# Nanobody mutations against an Amycolatopsis methanolica hydrolase

The target is an alpha/beta superfamily hydrolase from Amycolatopsis methanolica, possibly just one domain of it.

Target sequence: MRLTLDGTPIDYQERGDGPPLLLLPGGAGHADIFDGLAAHLADHYRVAAMSSRLVSARQNGDQHPRVYAEDALGLIDALFDEPPAVFGFSAGAITTLDLLARHPERVRLAVVHEPPVAWTKRRG

Starting nanobody, numbered sequentially along the chain: QVQLQESGGGLVQAGGSLRLSCAASGNIPSDEIMGWYRQAPGKEREFVAAIVTEIVTAYADSVKGRFTISRDNAKNTVYLQMNSLKPEDTAVYYCASFYLGYWGQGTQVTVSS

Predicted starting complex, target first:
Amino acid sequence: MRLTLDGTPIDYQERGDGPPLLLLPGGAGHADIFDGLAAHLADHYRVAAMSSRLVSARQNGDQHPRVYAEDALGLIDALFDEPPAVFGFSAGAITTLDLLARHPERVRLAVVHEPPVAWTKRRG
Amino acid sequence: QVQLQESGGGLVQAGGSLRLSCAASGNIPSDEIMGWYRQAPGKEREFVAAIVTEIVTAYADSVKGRFTISRDNAKNTVYLQMNSLKPEDTAVYYCASFYLGYWGQGTQVTVSS
């Protein structure tokens, strides 16, 4: 499934009914890494798994995690009538923390797993 | 060019407490994600805690309820209050700046049984 946010395509998968749940992927950016997890959670939740804009839009270069957080907000607004629970894995954990810092009212609860230090690169 | 300097590590008995500090040599934006990782001998570095702003925090499951991350923007410093320490908390603890990508040199924490 695909949503266009300010001219940028964002791919997502949606399953199940119930309380809203958003899954945010790691650095590879593909929602399909959640296929097994989403199938199990769909018995109890309305699950959305987002692909990053790096995948959906074939965008080049690093993006600030705030860009991915704005994509997630657009998806939340399009799909859900209430704030979802959010699970962020790896790079998705960083996106989740950015969402909480700037839009705490848009997230019912958050789980972060293995947030990386971004790319571990230093500019000197 | 930010340098991160950890302090406050040491030897402590199980059940005890330590407070780690991470002083930054340059300005850290208030919306920068700061945090702590740890690495035990023979293991991979693992996430411990993160803070963005002064309010939004996250913790690894193994430390929830025992550790508290905080930041003092006036002192340009991040803290990790570690309570109810266990031998499995023994590790080198690293401070990190997530968006900027800086790491500290680490401080050793050793918890004796």

All structures and binding effects described here are predicted by computation, and none has been measured.

## Isoleucine 33 to tryptophan, valine 56 to tyrosine

Do larger aromatic side chains in CDR1 and CDR2 help the starting nanobody, which has no reliably modelled position on the target?

The calculation disfavors this candidate. Its placement is also uncertain, so no contacts explain the result.

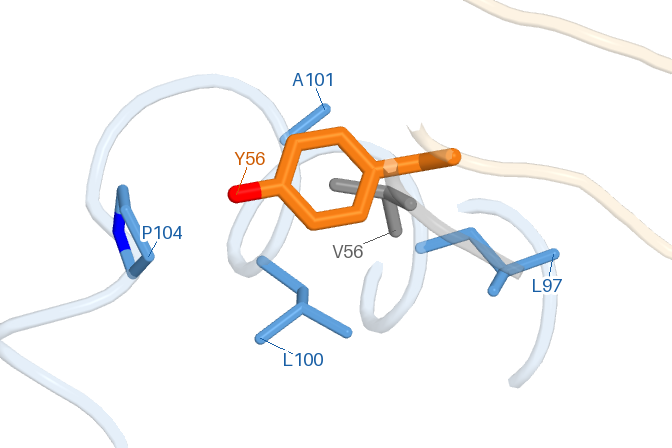
Valine 56 to tyrosine, with the old side chain gray, the new one orange, and target Leu97, Leu100, Ala101 and Pro104 blue. These views use one predicted model apiece and draw its polar contacts as dashes; a bond that most other predictions lack is treated as absent in the text.

## Phenylalanine 98 to glycine, leucine 100 to valine

What comes of shrinking two hydrophobic CDR3 residues, neither with known contacts?

The modelled interaction gets weaker, and the binding mode remains unresolved. Both mutations remove nonpolar surface and glycine loosens the backbone, either of which might matter.

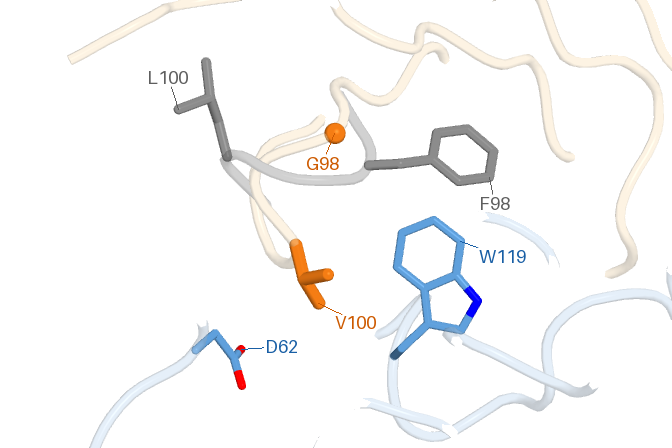
Phenylalanine 98 to glycine and leucine 100 to valine near target Asp62 and Trp119, with the old binder laid onto the new pose.

## Isoleucine 33 to valine, tyrosine 99 to isoleucine

With no partners established for either residue, how does trimming Ile33 in CDR1 and replacing the ring of Tyr99 in CDR3 fare?

The pair is predicted to be damaging. There is no dependable complex to show why, and the starting nanobody remains the current lead.

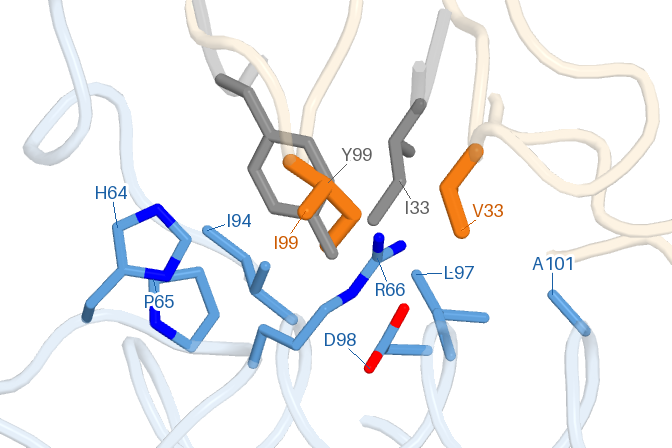
Isoleucine 33 to valine and tyrosine 99 to isoleucine, with target Pro65, Ile94, Leu97 and Asp98.

## Alanine 96 to valine, leucine 100 to aspartate

What if CDR3, still without a defined footing, gains bulk at Ala96 and a negative charge at Leu100?

This candidate is favored by the calculation and becomes the current lead, with both mutations carried forward. The nanobody now has a credible placement, in which its Val96 packs against target Val117 and its Asp100 grazes target Lys121. Extra hydrophobic contact and complementary charge may both help, but their shares cannot be separated.

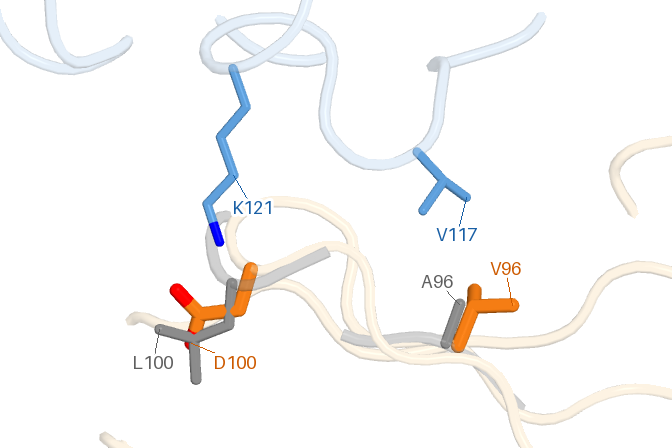
Alanine 96 to valine and leucine 100 to aspartate, with target Val117 and Lys121.

## Phenylalanine 98 to tyrosine, tyrosine 99 to aspartate

In the current lead, Phe98 rests on target Ile94, Pro115, Pro116 and Val117, with a backbone-to-backbone hydrogen bond to Ala118. Its neighbor Tyr99 lies against target His64, Pro65 and Ile94 and hydrogen-bonds to Asp98. What happens when both become more polar?

The modelled interaction gets much weaker, and the placement becomes unreliable. The added hydroxyl may sit poorly among nonpolar residues, while the new aspartate could repel target Asp98.

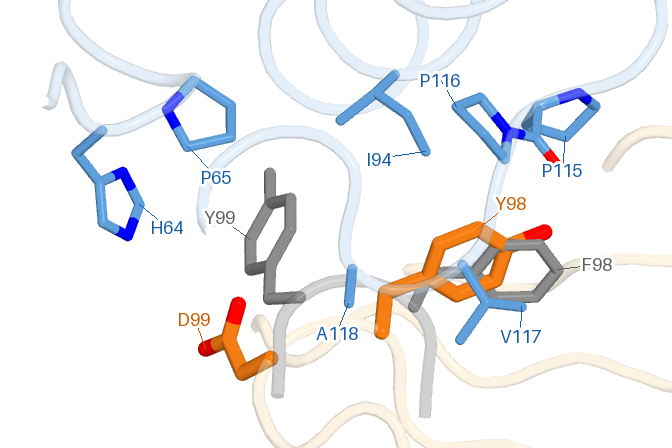
Phenylalanine 98 to tyrosine and tyrosine 99 to aspartate, laid onto the earlier pose, with target His64, Pro65, Ile94 and Pro115 through Ala118.

## Isoleucine 55 to serine, phenylalanine 98 to isoleucine

The binder's Ile55, in CDR2, has no consistent partner, while Phe98 covers target Ile94 and Pro115 through Val117. Can serine and isoleucine stand in for them?

The calculation disfavors the exchange and cannot place the candidate with confidence. Isoleucine is hydrophobic but probably does not reproduce the ring's broad, flat contact, although the serine may also contribute.

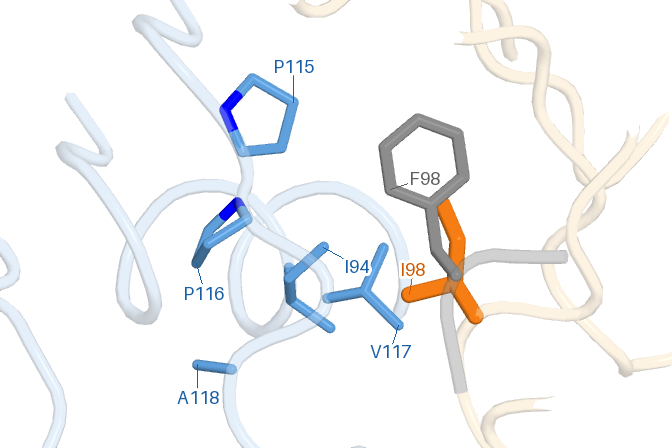
Phenylalanine 98 to isoleucine, with target Ile94 and Pro115 through Ala118.

## Valine 96 to phenylalanine, phenylalanine 98 to isoleucine

Both binder residues touch target Val117. What is the effect of moving the aromatic ring from position 98 to 96?

The move is predicted to be severely damaging and leaves no trustworthy pose. Since this candidate shares Ile98 with the previous one, the larger setback may reflect crowding by Phe96.

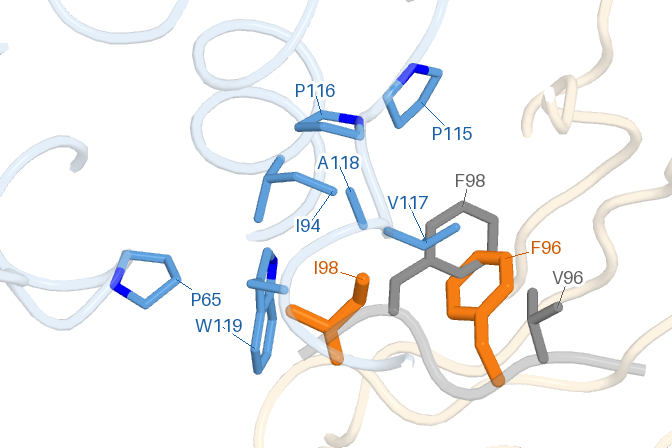
Valine 96 to phenylalanine and phenylalanine 98 to isoleucine, with target Ile94 and Pro115 through Trp119.

## Threonine 53 to leucine, tyrosine 99 to arginine

In CDR2, Thr53 only brushes target Ala101, while in CDR3, Tyr99 contacts target His64, Pro65, Ile94 and Asp98. How do a larger hydrophobic residue and a positive charge do in their places?

This candidate is strongly disfavored, with no settled binding mode. Arginine could in principle pair with target Asp98, but may be a poor fit beside Pro65 and close to the positive Arg66. The leucine's part is unknown.

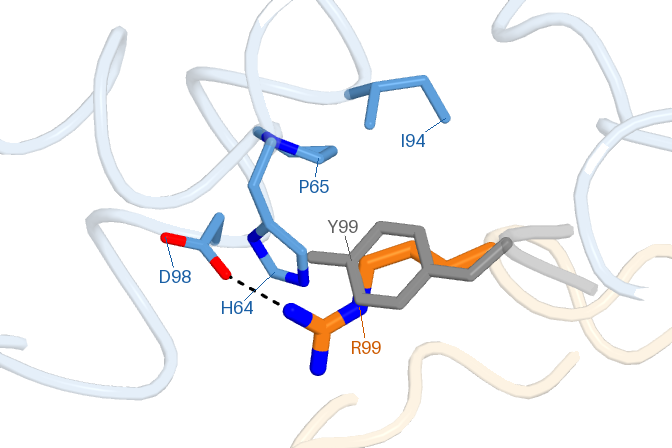
Tyrosine 99 to arginine, with target His64, Pro65, Ile94 and Asp98.

## Phenylalanine 98 to tryptophan, aspartate 100 to glutamine

The binder's Phe98 sits on the nonpolar patch around target Pro115, and Asp100 lightly touches target Lys121. What do a bigger ring and a neutral amide bring?

The modelled interaction weakens sharply, and no clear contacts emerge. Tryptophan may be too large for the patch, and glutamine gives up the charge that complements the lysine.

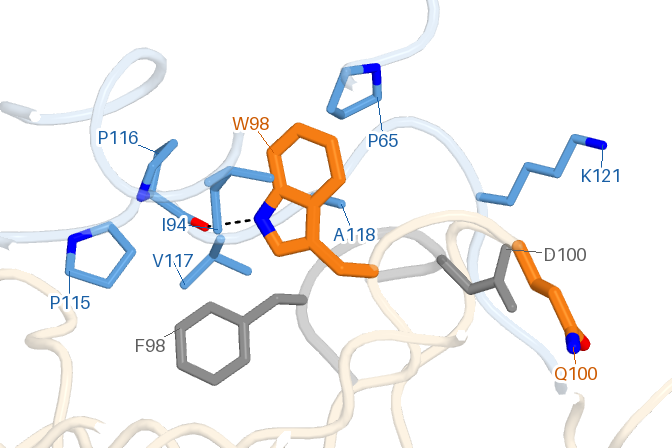
Phenylalanine 98 to tryptophan and aspartate 100 to glutamine, with target Ile94, Pro115 through Ala118, and Lys121.

## Aspartate 100 to tyrosine, glycine 101 to valine

These CDR3 residues make only glancing contact, Asp100 with target Lys121 and Gly101 with target Val117 and Ala118. What follows from enlarging both?

A large loss is predicted, and the nanobody's position becomes uncertain. The negative charge is again gone, and valine may obstruct a close approach or a backbone bend that glycine allows.

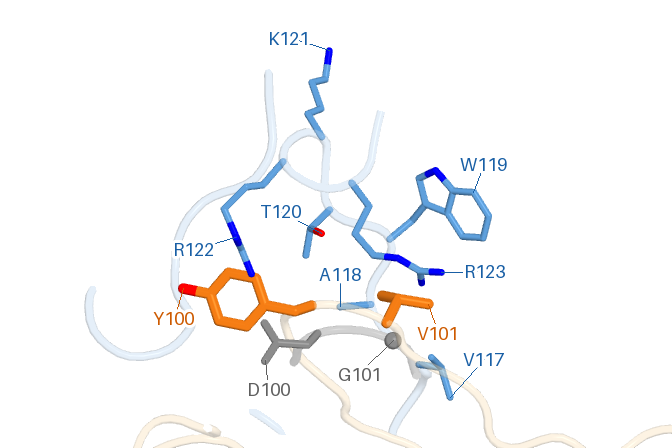
Aspartate 100 to tyrosine and glycine 101 to valine, with target Val117 through Arg123.

## Valine 52 to isoleucine, tyrosine 99 to methionine

The binder's Val52, in CDR2, packs against target Ala101, and Tyr99 against target His64, Pro65 and Ile94. How are these two hydrophobic replacements received?

The calculation heavily disfavors them and gives no firm pose. Isoleucine could crowd the helix bearing Ala101, or flexible methionine could fit loosely against Pro65.

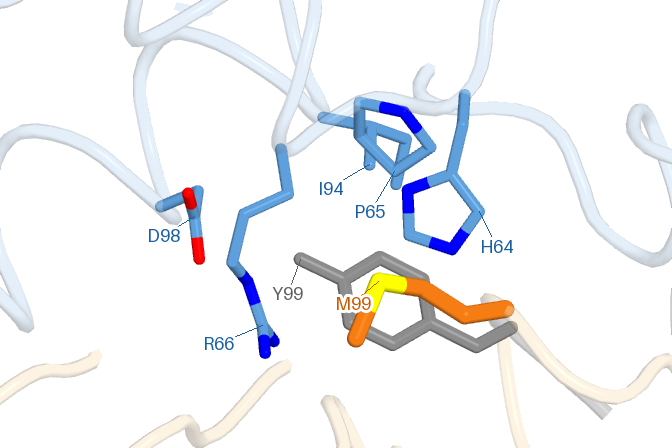
Tyrosine 99 to methionine, with target His64, Pro65, Arg66, Ile94 and Asp98.

## Isoleucine 33 to valine, aspartate 100 to asparagine

The current lead's Ile33 rests on target Ile94 and Leu97, and its Asp100 just reaches target Lys121. Do two conservative mutations make a difference?

The modelled interaction gets weaker and loses its defined geometry. Valine may fall short of the target helix, while asparagine keeps aspartate's shape but not its charge. Either could account for the drop.

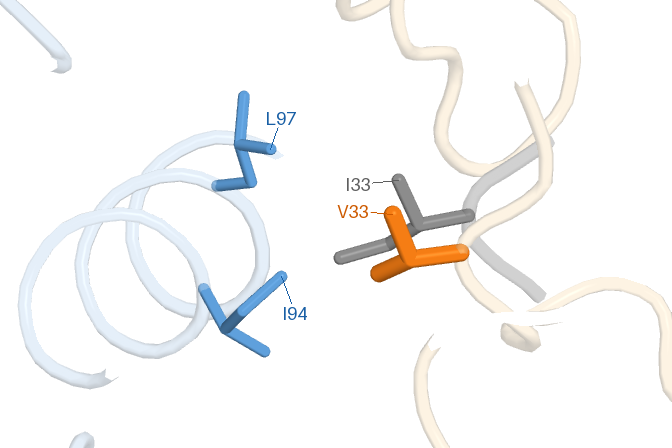
Isoleucine 33 to valine, with target Ile94 and Leu97.

## Threonine 53 to serine, alanine 58 to tyrosine

Within CDR2, Thr53 skims target Ala101 and Ala58 lies against Val112 on a target strand. What if the first shrinks and the second grows?

The combination is predicted to be highly damaging, with no convincing placement. A spot where a single methyl group reaches the target may have no room for tyrosine, though an effect of serine cannot be excluded.

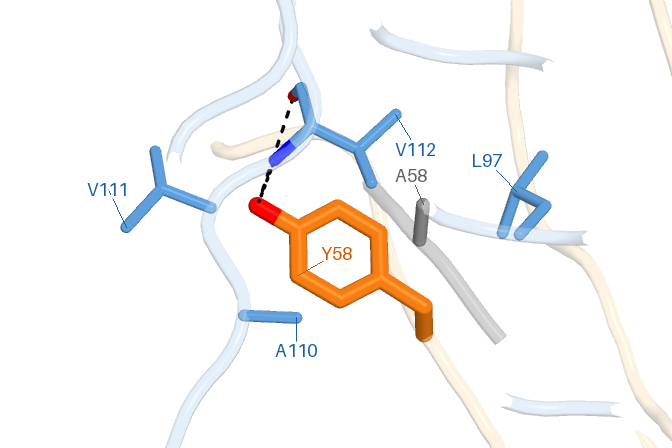
Alanine 58 to tyrosine, with target Leu97 and Ala110 through Val112.

## Threonine 53 to asparagine, tyrosine 99 to valine

The binder's Thr53 makes slight contact with target Ala101, while Tyr99 packs on target His64, Pro65 and Ile94 and hydrogen-bonds to Asp98. How do an amide and a small branched side chain compare?

The modelled interaction gets much stronger, and this candidate becomes the current lead with both mutations. Its Asn53 hydrogen-bonds to the backbone of target Ala101, and Val99 packs against target Pro65. The tyrosine's other contacts disappear, as does the one between binder Phe98 and target Pro116.

The new hydrogen bond may anchor CDR2, and compact valine may let CDR3 settle better than longer or charged residues do. Neither mutation is tested alone.

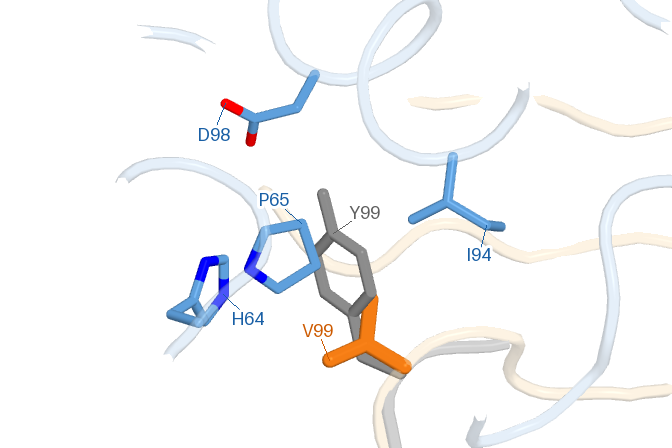
Tyrosine 99 to valine, with target His64, Pro65, Ile94 and Asp98.

## Valine 56 to alanine, threonine 57 to isoleucine

In CDR2, Val56 packs against target Leu100 and Ala101, and Thr57 has no regular partner. What results from shifting bulk one position along?

The shift is predicted to be advantageous, and both mutations pass into the current lead. Ala56 keeps both contacts, and Ile57 lightly touches target Leu97. Nearby, binder Asn53 now also packs against target Ala101, and binder Ile55 reaches target Leu100 and Pro104. The smaller residue at 56 may let the loop lie closer to the helix, although isoleucine could also be reshaping it.

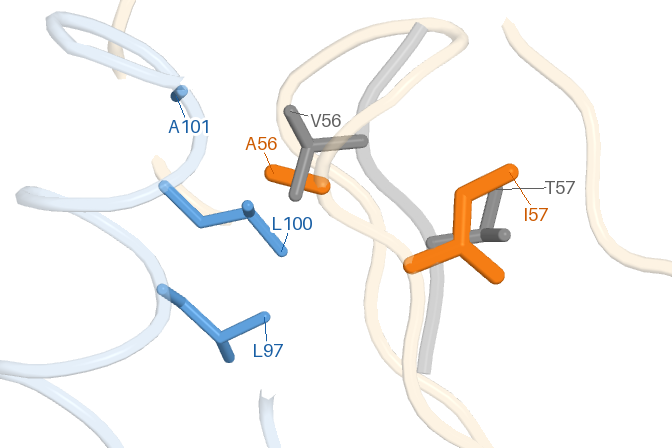
Valine 56 to alanine and threonine 57 to isoleucine, with target Leu97, Leu100 and Ala101.

## Aspartate 31 to alanine, phenylalanine 98 to glutamate

The current lead's Asp31, in CDR1, forms a salt bridge with target Arg66, and its Phe98 packs on target Ile94, Pro115 and Val117. What does removing one acid and introducing another do?

The calculation strongly disfavors this candidate, whose placement is unclear. Alanine cannot form the salt bridge and glutamate would put a charge on a nonpolar patch, so both are plausible causes.

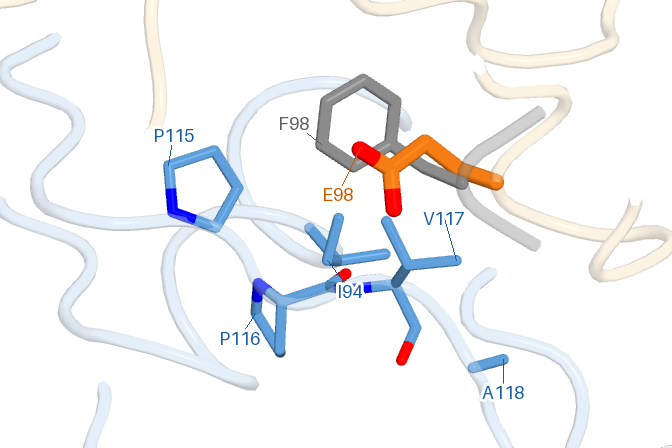
Phenylalanine 98 to glutamate, laid onto the earlier pose, with target Ile94 and Pro115 through Ala118.

## Alanine 58 to glycine, valine 96 to proline

The binder's Ala58 contacts target Val112, and its Val96 contacts target Val117. How does the nanobody respond to mutations that also alter backbone flexibility?

The modelled interaction becomes far weaker, without a reliable pose. Glycine removes the contacting methyl group, and proline may distort the strand leading into CDR3.

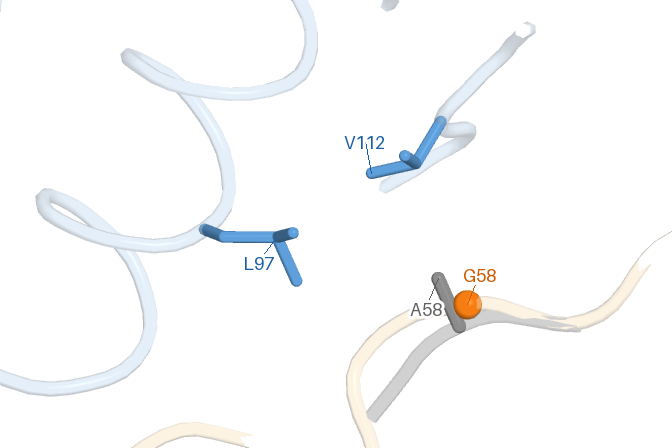
Alanine 58 to glycine, laid onto the earlier pose, with target Leu97 and Val112.

## What does this target want from a binder?

The best design overall combines Asn53, Ala56, Ile57, Val96, Val99 and Asp100. It has a confidently modelled interface and is predicted to bind far better than the starting nanobody.

Final sequence: QVQLQESGGGLVQAGGSLRLSCAASGNIPSDEIMGWYRQAPGKEREFVAAIVNEIAIAYADSVKGRFTISRDNAKNTVYLQMNSLKPEDTAVYYCVSFVDGYWGQGTQVTVSS

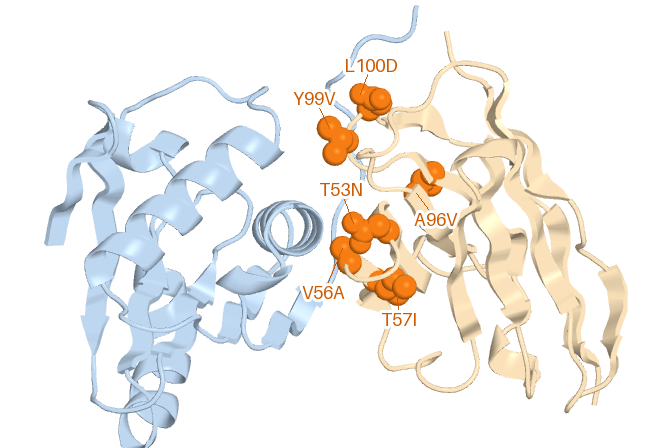
The whole final complex, with the target pale blue, the binder pale orange and side chains that differ from the start as orange spheres.

The predictions favor closely fitted hydrophobic contact around target Ile94 and Pro115 through Val117. Binder Phe98 is central, and also makes a backbone hydrogen bond to target Ala118. Binder Val96 and the framework's Tyr37 and Trp103 pack on Val117, while Phe47 packs on Pro115 and Tyr37 hydrogen-bonds to its backbone.

Along the target helix from Ile94 to Ala101 and on to Pro104, they favor the binder's aliphatic Ile33, Val52 and Ile55, a small Ala56, and Asn53 bonding to the backbone of Ala101. Compact side chains also suit binder position 58, with alanine against target Val112, and position 99, with valine against target His64 and Pro65. Two binder acids complete the final interface, Asp31 forming a salt bridge with target Arg66 and Asp100 with target Lys121.

The calculations argue against replacing binder Phe98, removing either acid, putting a charge at 99, or adding bulky rings at 33, 56, 58 or 96. Because every candidate carries two mutations, these preferences for single positions remain inferences.